A tryptophan on one of the target's strands marks this site, which also offers hydrophobic side chains, histidines and arginines on neighbouring strands and loops. The target is an IrrE N-terminal-like domain-containing protein from Bacillaceae, and the binder is a 75-residue minibinder. All structures here are predicted, and each effect is computed from the modelled interface rather than measured.

Target sequence: MNYQFTPLEDSVRYLYQKLHINVPSQIDMISIASNLGIWLHFVDFESAAIDRNGLYSILINRSLSSQQQWEDFGHELGHVLFHCGHQWFLPEGFIAYQENKANNFALQFCVPTFMLLKLSPPPTKREFIHEVSTTFNVTPLFASRRIEHFENQILGITYSQKFREAISSC

Starting binder: MFRYDFIFFSPEVYRRFFRRALRLFERGYSPSEIFEYFADIYSRSGLTPEENREAQIDTVLMLQDAYREYERRRR

Co-folded model of the target and the binder:
């Protein structure tokens, strides 16, 4: 199967390449923030992102597990990189749209496609969830959501290839 | 979540803390070190949890202002 990267997946791959991160063991949240020029602070309240005068800060709830902190970092980084307005002035539906974009970014940033493709999936989905969770330091729920997204991408590619092959042989 | 206005600092508190933050940047302290310096002050100040949250957010905003001034002075 030739996996076809989406624009977001390509952007994440490029970002990791610029950071010289090629394998999961090289992932370090503090180093990533530093190399991106994003200030990282640990706080006693819910995680957030702040933009002021073109400087970005990510605040991470220090009481969370390391897995949840990594997931929160991915979510807030999604806001930093792809923010298209101030939430204070936005309609409720647009705020939900921005949160969905940040969640989708977090899934693909915290468990990057180019690294995920290098794994040999084990025989069961339960085992695959565990492997992704431990390899990328994410919760089992997050790993499950990521694998579902990944499998849906593969299904979409497969059907598109079969359609193009069918019309070409005519 | 993005923040654009101070919610806890009075103008007098802002000016005092801004000057201190600027001096700490000039001494070579990192943004993280300076944030922890202020967070430690708040932890000893008897603030409610909400006041502490607001003070810490305002500190981040103030540090971003102080860092811009620090950069300007180095040029």
């Amino acid at each position: 199967m030739n996996y076809q990267f989406t624009p977001l997946e390509d952007s994440v791959r490029y970002l990791y390449q610029k950071l010289h991160i090629n394998v999961p063991s090289q992932i370090d949240m503090i180093s990533i923030a530093s190399n991106l020029g994003i200030w990282l602070h640990f706080v006693d309240f819910e995680s957030a992102a702040i933009d002021r005068n073109g400087l970005y800060s990510i605040l991470i709830n220090r009481s969370l597990s390391s897995q949840q902190q990594w997931e929160d970092f991915g979510h807030e980084l999604g806001h930093v990189l792809f923010h298209c307005g101030h939430q204070w002035f936005l309609p409720e539906g647009f705020i939900a749209y921005q949160e969905n974009k940040a969640n989708n970014f977090a899934l693909q940033f915290c468990v990057p496609t180019f690294m995920l493709l290098k794994l040999s999936p084990p025989p069961t989905k339960r085992e695959f969830i565990h492997e992704v969770s431990t390899t990328f330091n994410v919760t089992p729920l997050f790993a499950s959501r990521r694998i579902e997204h990944f499998e849906n991408q593969i299904l979409g590619i497969t059907y598109s290839q079969k359609f193009r092959e069918a019309i070409s042989s005519c | 979540m993005f923040r654009y206005d101070f919610i806890f600092f009075s103008p007098e508190v802002y000016r005092r803390f801004f000057r201190r933050a600027l001096r700490l940047f000039e001494r070579g302290y990192s943004p993280s070190e300076i944030f922890e310096y202020f967070a430690d002050i708040y932890s000893r100040s008897g603030l409610t949890p909400e006041e502490n949250r607001e003070a810490q957010i305002d500190t981040v905003l103030m540090l971003q202002d102080a860092y811009r001034e620090y950069e300007r002075r180095r040029r």

At the start, binder F25, P31, L63, Q64 and Y67 gather around that tryptophan, target W39. On binder helix 2, F35 rests against target H41 and V43, while helix 3 runs across target F45, I50, R52 and L55. Each round edits the parent, meaning the best binder so far.

Round 1 puts V60L on the binder, and predicted affinity decreases relative to the parent. The helix 3 valine touches target I50, and the longer leucine also reaches H41 and L59. Binder F2 and Y4 gain contacts, but D65 loses its hydrogen bond to target N53. The extra bulk may shift how the helix sits, and the edit is dropped.

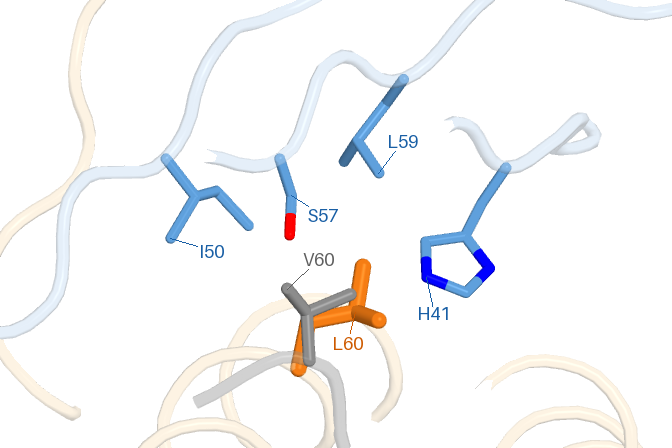
V60L, with the old side chain in gray, the new one in orange, and target H41, I50, S57 and L59 in blue. Only one of the repeated predictions is pictured each time, with dashes for its possible hydrogen bonds; a bond that most other predictions lack is treated as absent in the text.

In round 2, the helix 3 edits L63R and Y67D greatly weaken predicted binding. Both original residues lie against target W39, and Y67 also meets L55. The variant cannot be placed reliably on the target, so its contacts are unknown. Charged groups probably make poor cover for the tryptophan ring, though neither edit can be blamed alone. Both are discarded.

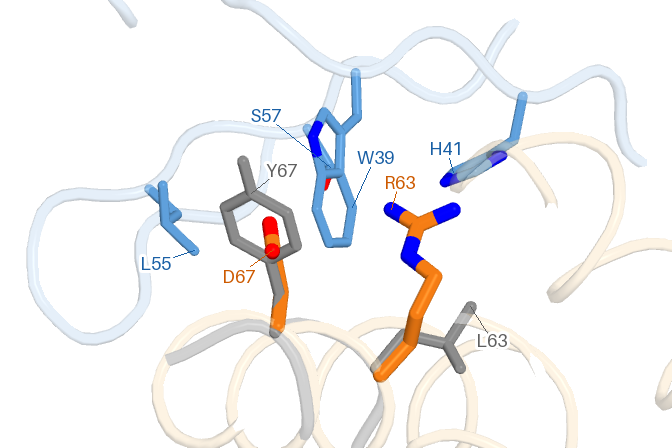
L63R and Y67D laid onto the parent's pose, with target W39, H41, L55 and S57.

Round 3 concerns R53K, and modelled binding holds. Lysine keeps this helix 3 position against target F45 and forms a salt bridge with E46, while binder F2 picks up further contacts. Both side chains offer a long stem and a positive tip, which may make them interchangeable here. The parent stays.

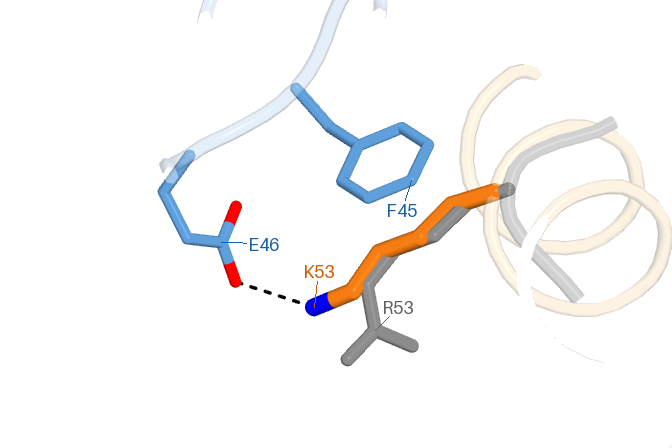
R53K beside target F45 and E46.

Round 4 sets Q64S against the parent, and its predicted binding is superior. The helix 3 glutamine touches target W39, R52 and L55, and hydrogen bonds to S57 and the L55 backbone. Serine keeps only the R52 contact. Binder D65 also loses its hydrogen bond to target N53, and binder R68 leaves target L55. These losses do not explain the gain, but a small residue may let the helix settle more comfortably against the strands. Q64S is carried forward.

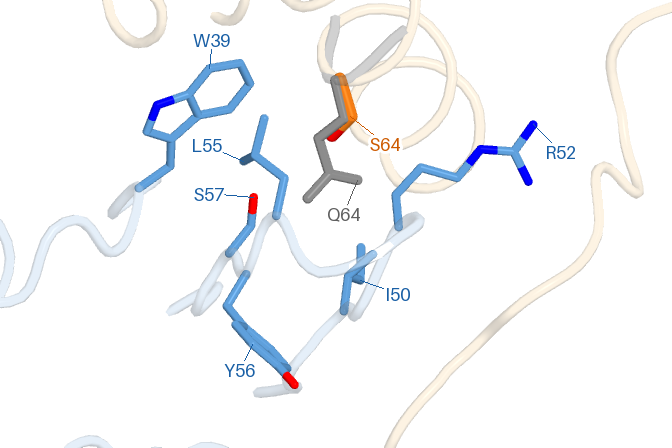
Q64S among target W39, I50, R52, L55, Y56 and S57.

After M1Y and D65Y in round 5, computed affinity is sharply reduced. Position 1, in the N-terminal loop, goes from grazing the target to having no stable contact. On helix 3, the D65 salt bridge to target R52 gives way to a tyrosine hydrogen bond, and binder F2 and F6 lose contacts. The missing charge is a plausible cause, although this pair cannot separate the edits. Neither is kept.

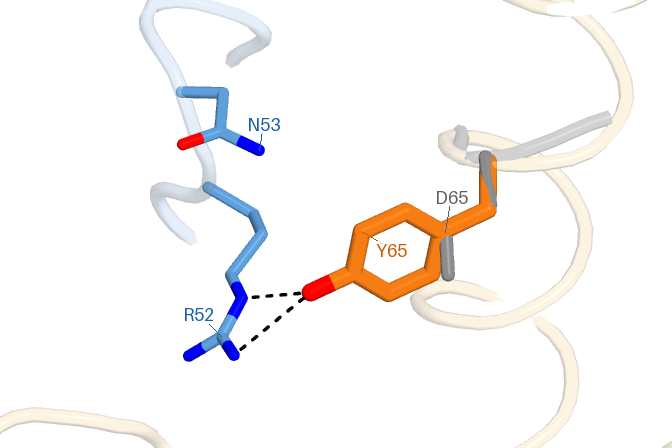
D65Y beside target R52 and N53.

The S64Y variant of round 6 is predicted to underperform the parent by a wide margin. Where serine meets only target R52, tyrosine adds W39, L55 and Y56, with hydrogen bonds to S57 and the Y56 backbone. Like glutamine, it makes more contacts than serine and fares worse, which suggests that bulk here costs more than those contacts repay. S64 stays.

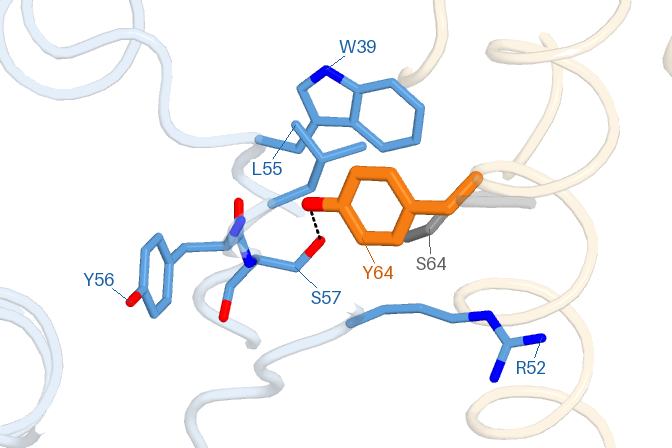
S64Y among target W39, R52, L55, Y56 and S57.

Round 7 places D65L on the binder, and expected affinity falls far below the parent's. Leucine gives up the salt bridge to target R52 and only brushes N53, while binder F2 and F6 again lose contacts. With this edit standing alone, the inference is firmer that position 65 needs a carboxylate to pair with the arginine. D65 is retained.

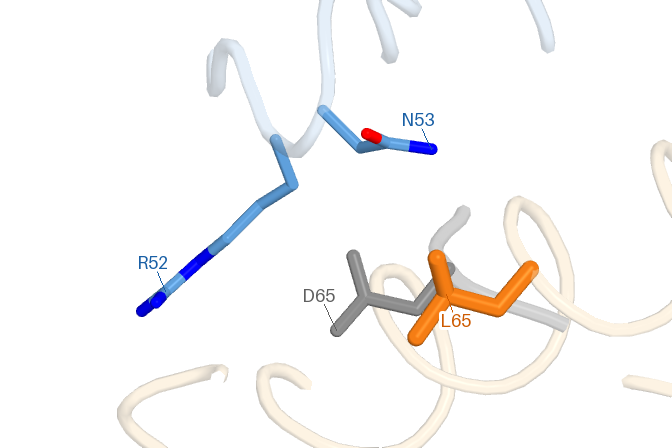
D65L with target R52 and N53.

In round 8, the helix 2 edit E36W leaves predicted binding about as it is. Glutamate forms a salt bridge with target R62, whereas tryptophan only skims F42 and R62. This charge pair, made with a target loop, appears to matter much less than the one at target R52. The edit is not adopted.

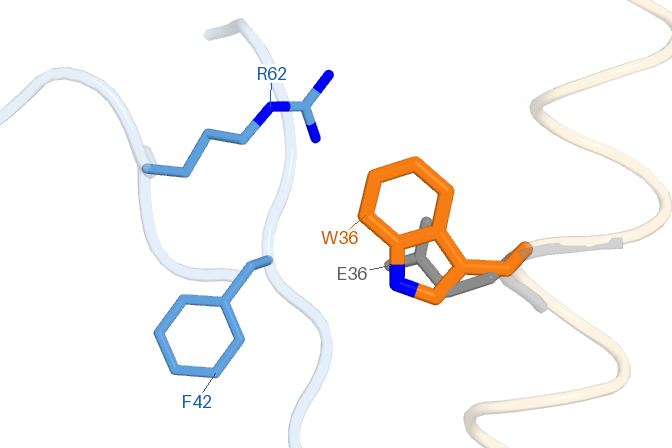
E36W near target F42 and R62.

Round 9 turns to F2R, and computed binding holds. The loop phenylalanine lies against target A49, I50, D51, Y56, H79, V80 and H83, while arginine hardly reaches A49 and I50. Binder M1 now meets target I50, and binder Y67 and R68 meet L55. Either these gains compensate or the ring contributes little. The parent keeps F2.

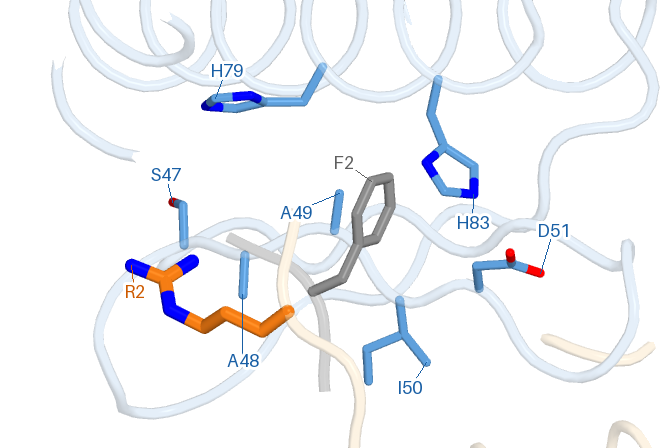
F2R with target residues including A49, I50, D51, H79 and H83.

Round 10 compares F6L plus R68I with the parent, and their predicted binding is indistinguishable. Loop residue 6 largely withdraws from target R52. On helix 3, isoleucine loses the arginine's hydrogen bond to the target N53 backbone and makes only glancing contacts. Neither original interaction looks essential, though a new backbone hydrogen bond between binder M1 and target A49 may offset the losses. Both edits are set aside.

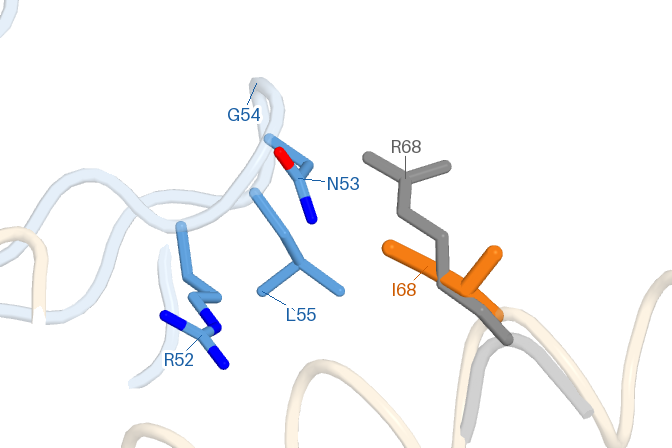
R68I near target R52, N53, G54 and L55.

After L61Y and Y67H in round 11, modelled affinity is improved. On helix 3, L61 touches target R52, and tyrosine extends this to I50, while histidine at 67 stays against W39. Binder V60 gains target L59. A ring spanning the isoleucine and the arginine could explain the gain, but this round cannot assign credit. Binder F2 and F6 shed the same contacts as in the D65 variants, so those contacts probably do not account for the earlier drops. Both edits join Q64S in the parent.

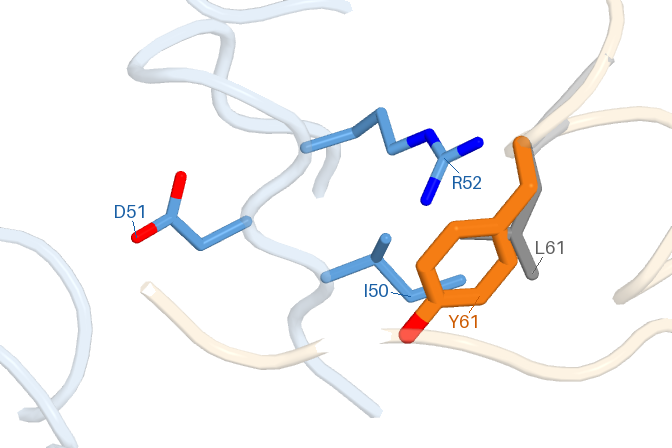
L61Y beside target I50, D51 and R52.

The N52L and R53K variant of round 12 parallels the parent in predicted binding. Leucine brings helix 3 position 52 against target D44, which asparagine only grazes, and lysine preserves the contacts with F45 and E46. Binder Q56 moves from target F45 to V43 and hydrogen bonds with D44. The rearrangement brings no evident benefit, and the parent stands.

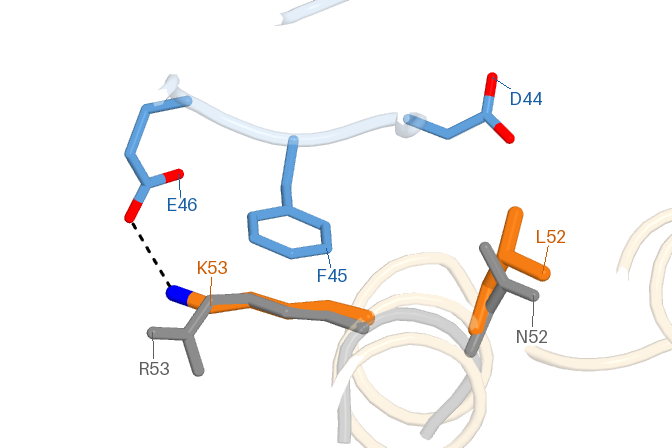
N52L and R53K with target D44, F45 and E46.

Round 13 puts S32A and R53K on the binder, and expected affinity matches the parent's. Serine and alanine on helix 2 both scarcely reach target L40 and H41, so the hydroxyl seems dispensable. Lysine again does what arginine does at target F45 and E46. Binder Q56 and V60 gain contacts without apparent effect, and neither edit is kept.

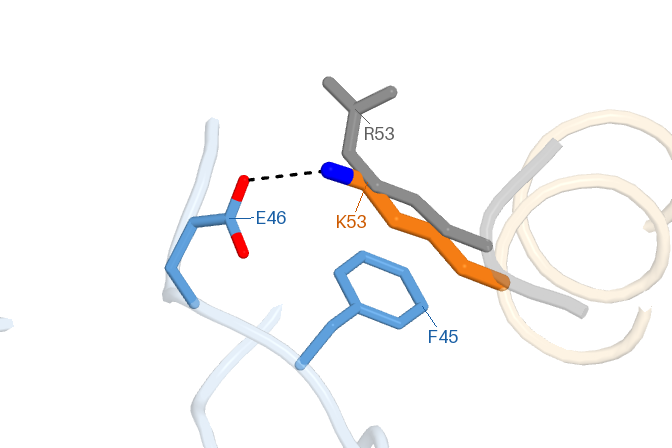
R53K against target F45 and E46.

In round 14, I7K in the N-terminal loop and R27Q on helix 1 leave computed binding essentially as it is. Neither position holds a lasting target contact before or after, which probably explains why the changes in charge go unnoticed. The parent remains.

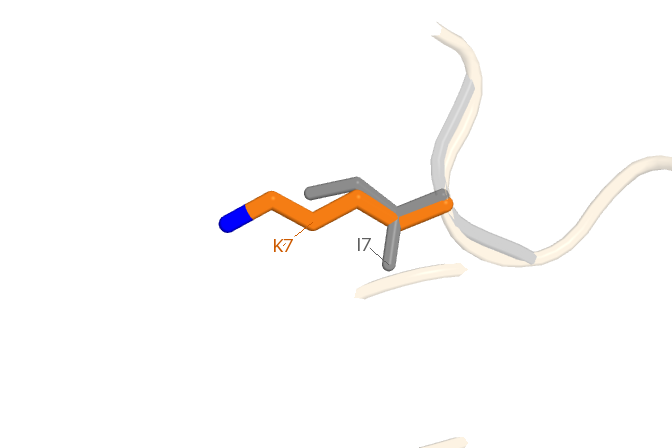
I7K, with no target residue close enough to draw.

Round 15 takes R53K alone on the current parent, and predicted binding holds. Both residues lie along target F45 and form a salt bridge with E46. A new hydrogen bond from binder N52 to target D44 makes no clear difference, and R53 stays.

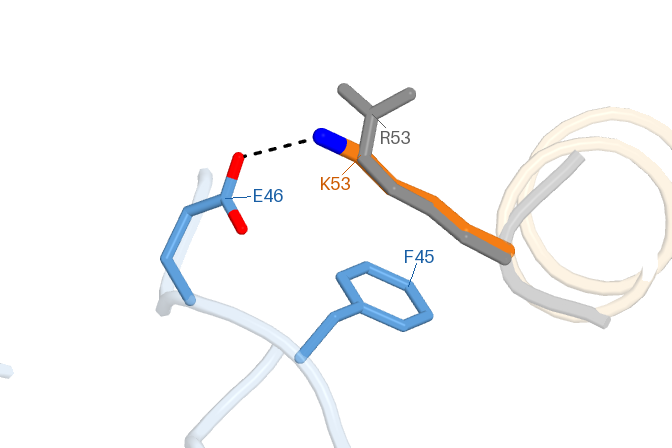
R53K alongside target F45 and E46.

Round 16 sets S32A plus H67Y against the parent, and modelled binding is about equal. Position 32 remains at the fringe of target L40 and H41. Tyrosine keeps target W39 and adds L55, while binder R68 regains L55 and its hydrogen bond to the N53 backbone. Extra contact on this side apparently adds little, and the edits are not adopted.

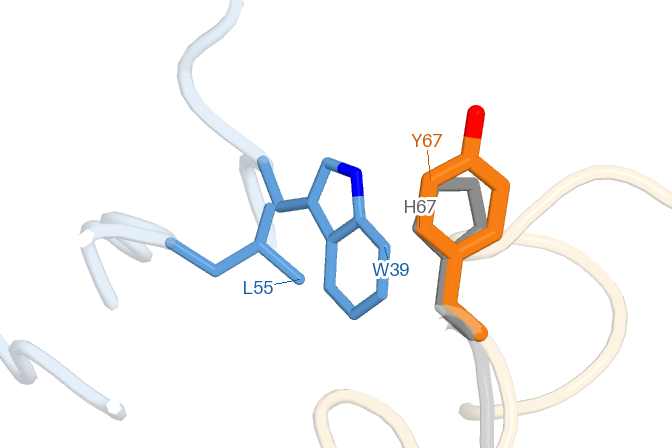
H67Y beside target W39 and L55.

After P31S and F35S in round 17, predicted affinity is greatly reduced. On helix 2, serine at 31 still touches target W39, while serine at 35 keeps H41 but loses V43. New hydrogen bonds from binder S64 to target N53 and the R52 backbone do not compensate. Losing nonpolar cover over the strands is a likely cause, though losing proline could also alter the helix. The effects cannot be separated, and both edits are dropped.

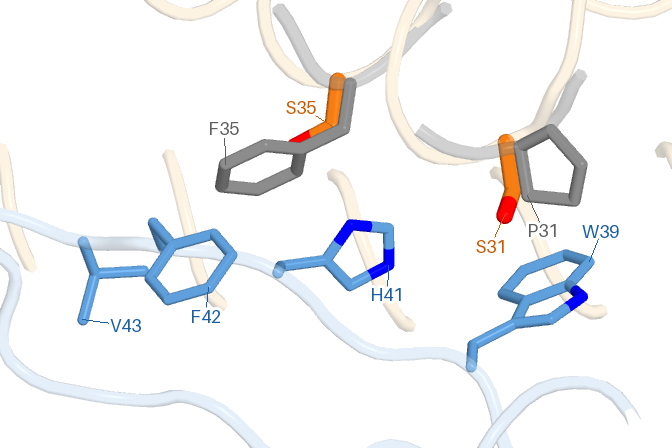
P31S and F35S with target W39, H41, F42 and V43.

The H67Y variant of round 18 runs level with the parent in computed binding. Either ring rests against target W39, and H67 stays. Because undoing Y67H alone has no clear cost, the gain in round 11 most likely belongs to L61Y.

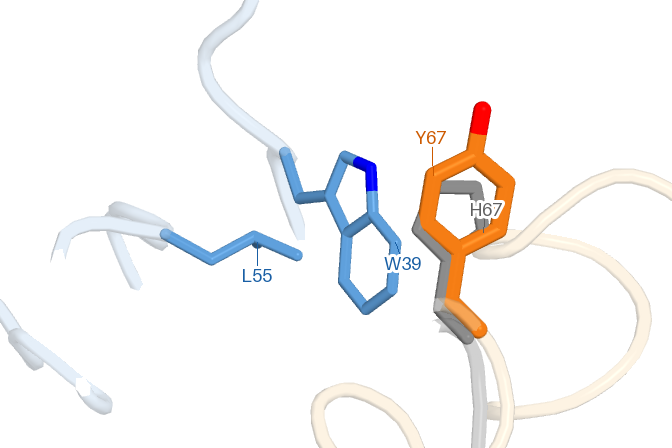
H67Y with target W39 and L55.

The best design overall carries L61Y, Q64S and Y67H. Its interface is modelled with confidence, and its predicted binding is far better than the starting binder's.

Final binder: MFRYDFIFFSPEVYRRFFRRALRLFERGYSPSEIFEYFADIYSRSGLTPEENREAQIDTVYMLSDAHREYERRRR

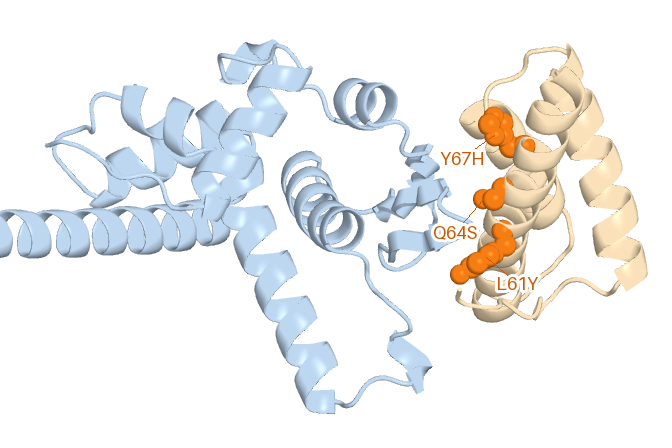
The whole final complex, with the target in pale blue, the binder in pale orange, and the side chains from L61Y, Q64S and Y67H as orange spheres.

The predictions favor a helix fitted closely around target R52. That means tyrosine at binder position 61 to span target I50 and R52, a small serine at 64, and aspartate at 65 for the salt bridge. Around target W39, they favor keeping binder F25, P31 and L63, with either histidine or tyrosine at 67. Binder F35 covers target H41 and V43, valine suits position 60 better than leucine, and either arginine or lysine at 53 serves target F45 and E46. The case for P31, F35 and L63 rests on paired edits, and that for F25 on contacts alone.

Binder positions 2, 6, 7, 27, 32, 36, 52 and 68 tolerate the substitutions tried. The predictions disfavor bulk at 64, loss of the acid at 65, charges placed together at 63 and 67, and serines replacing both P31 and F35. On this target, a side chain's size and chemistry appear to matter more than how many residues it touches.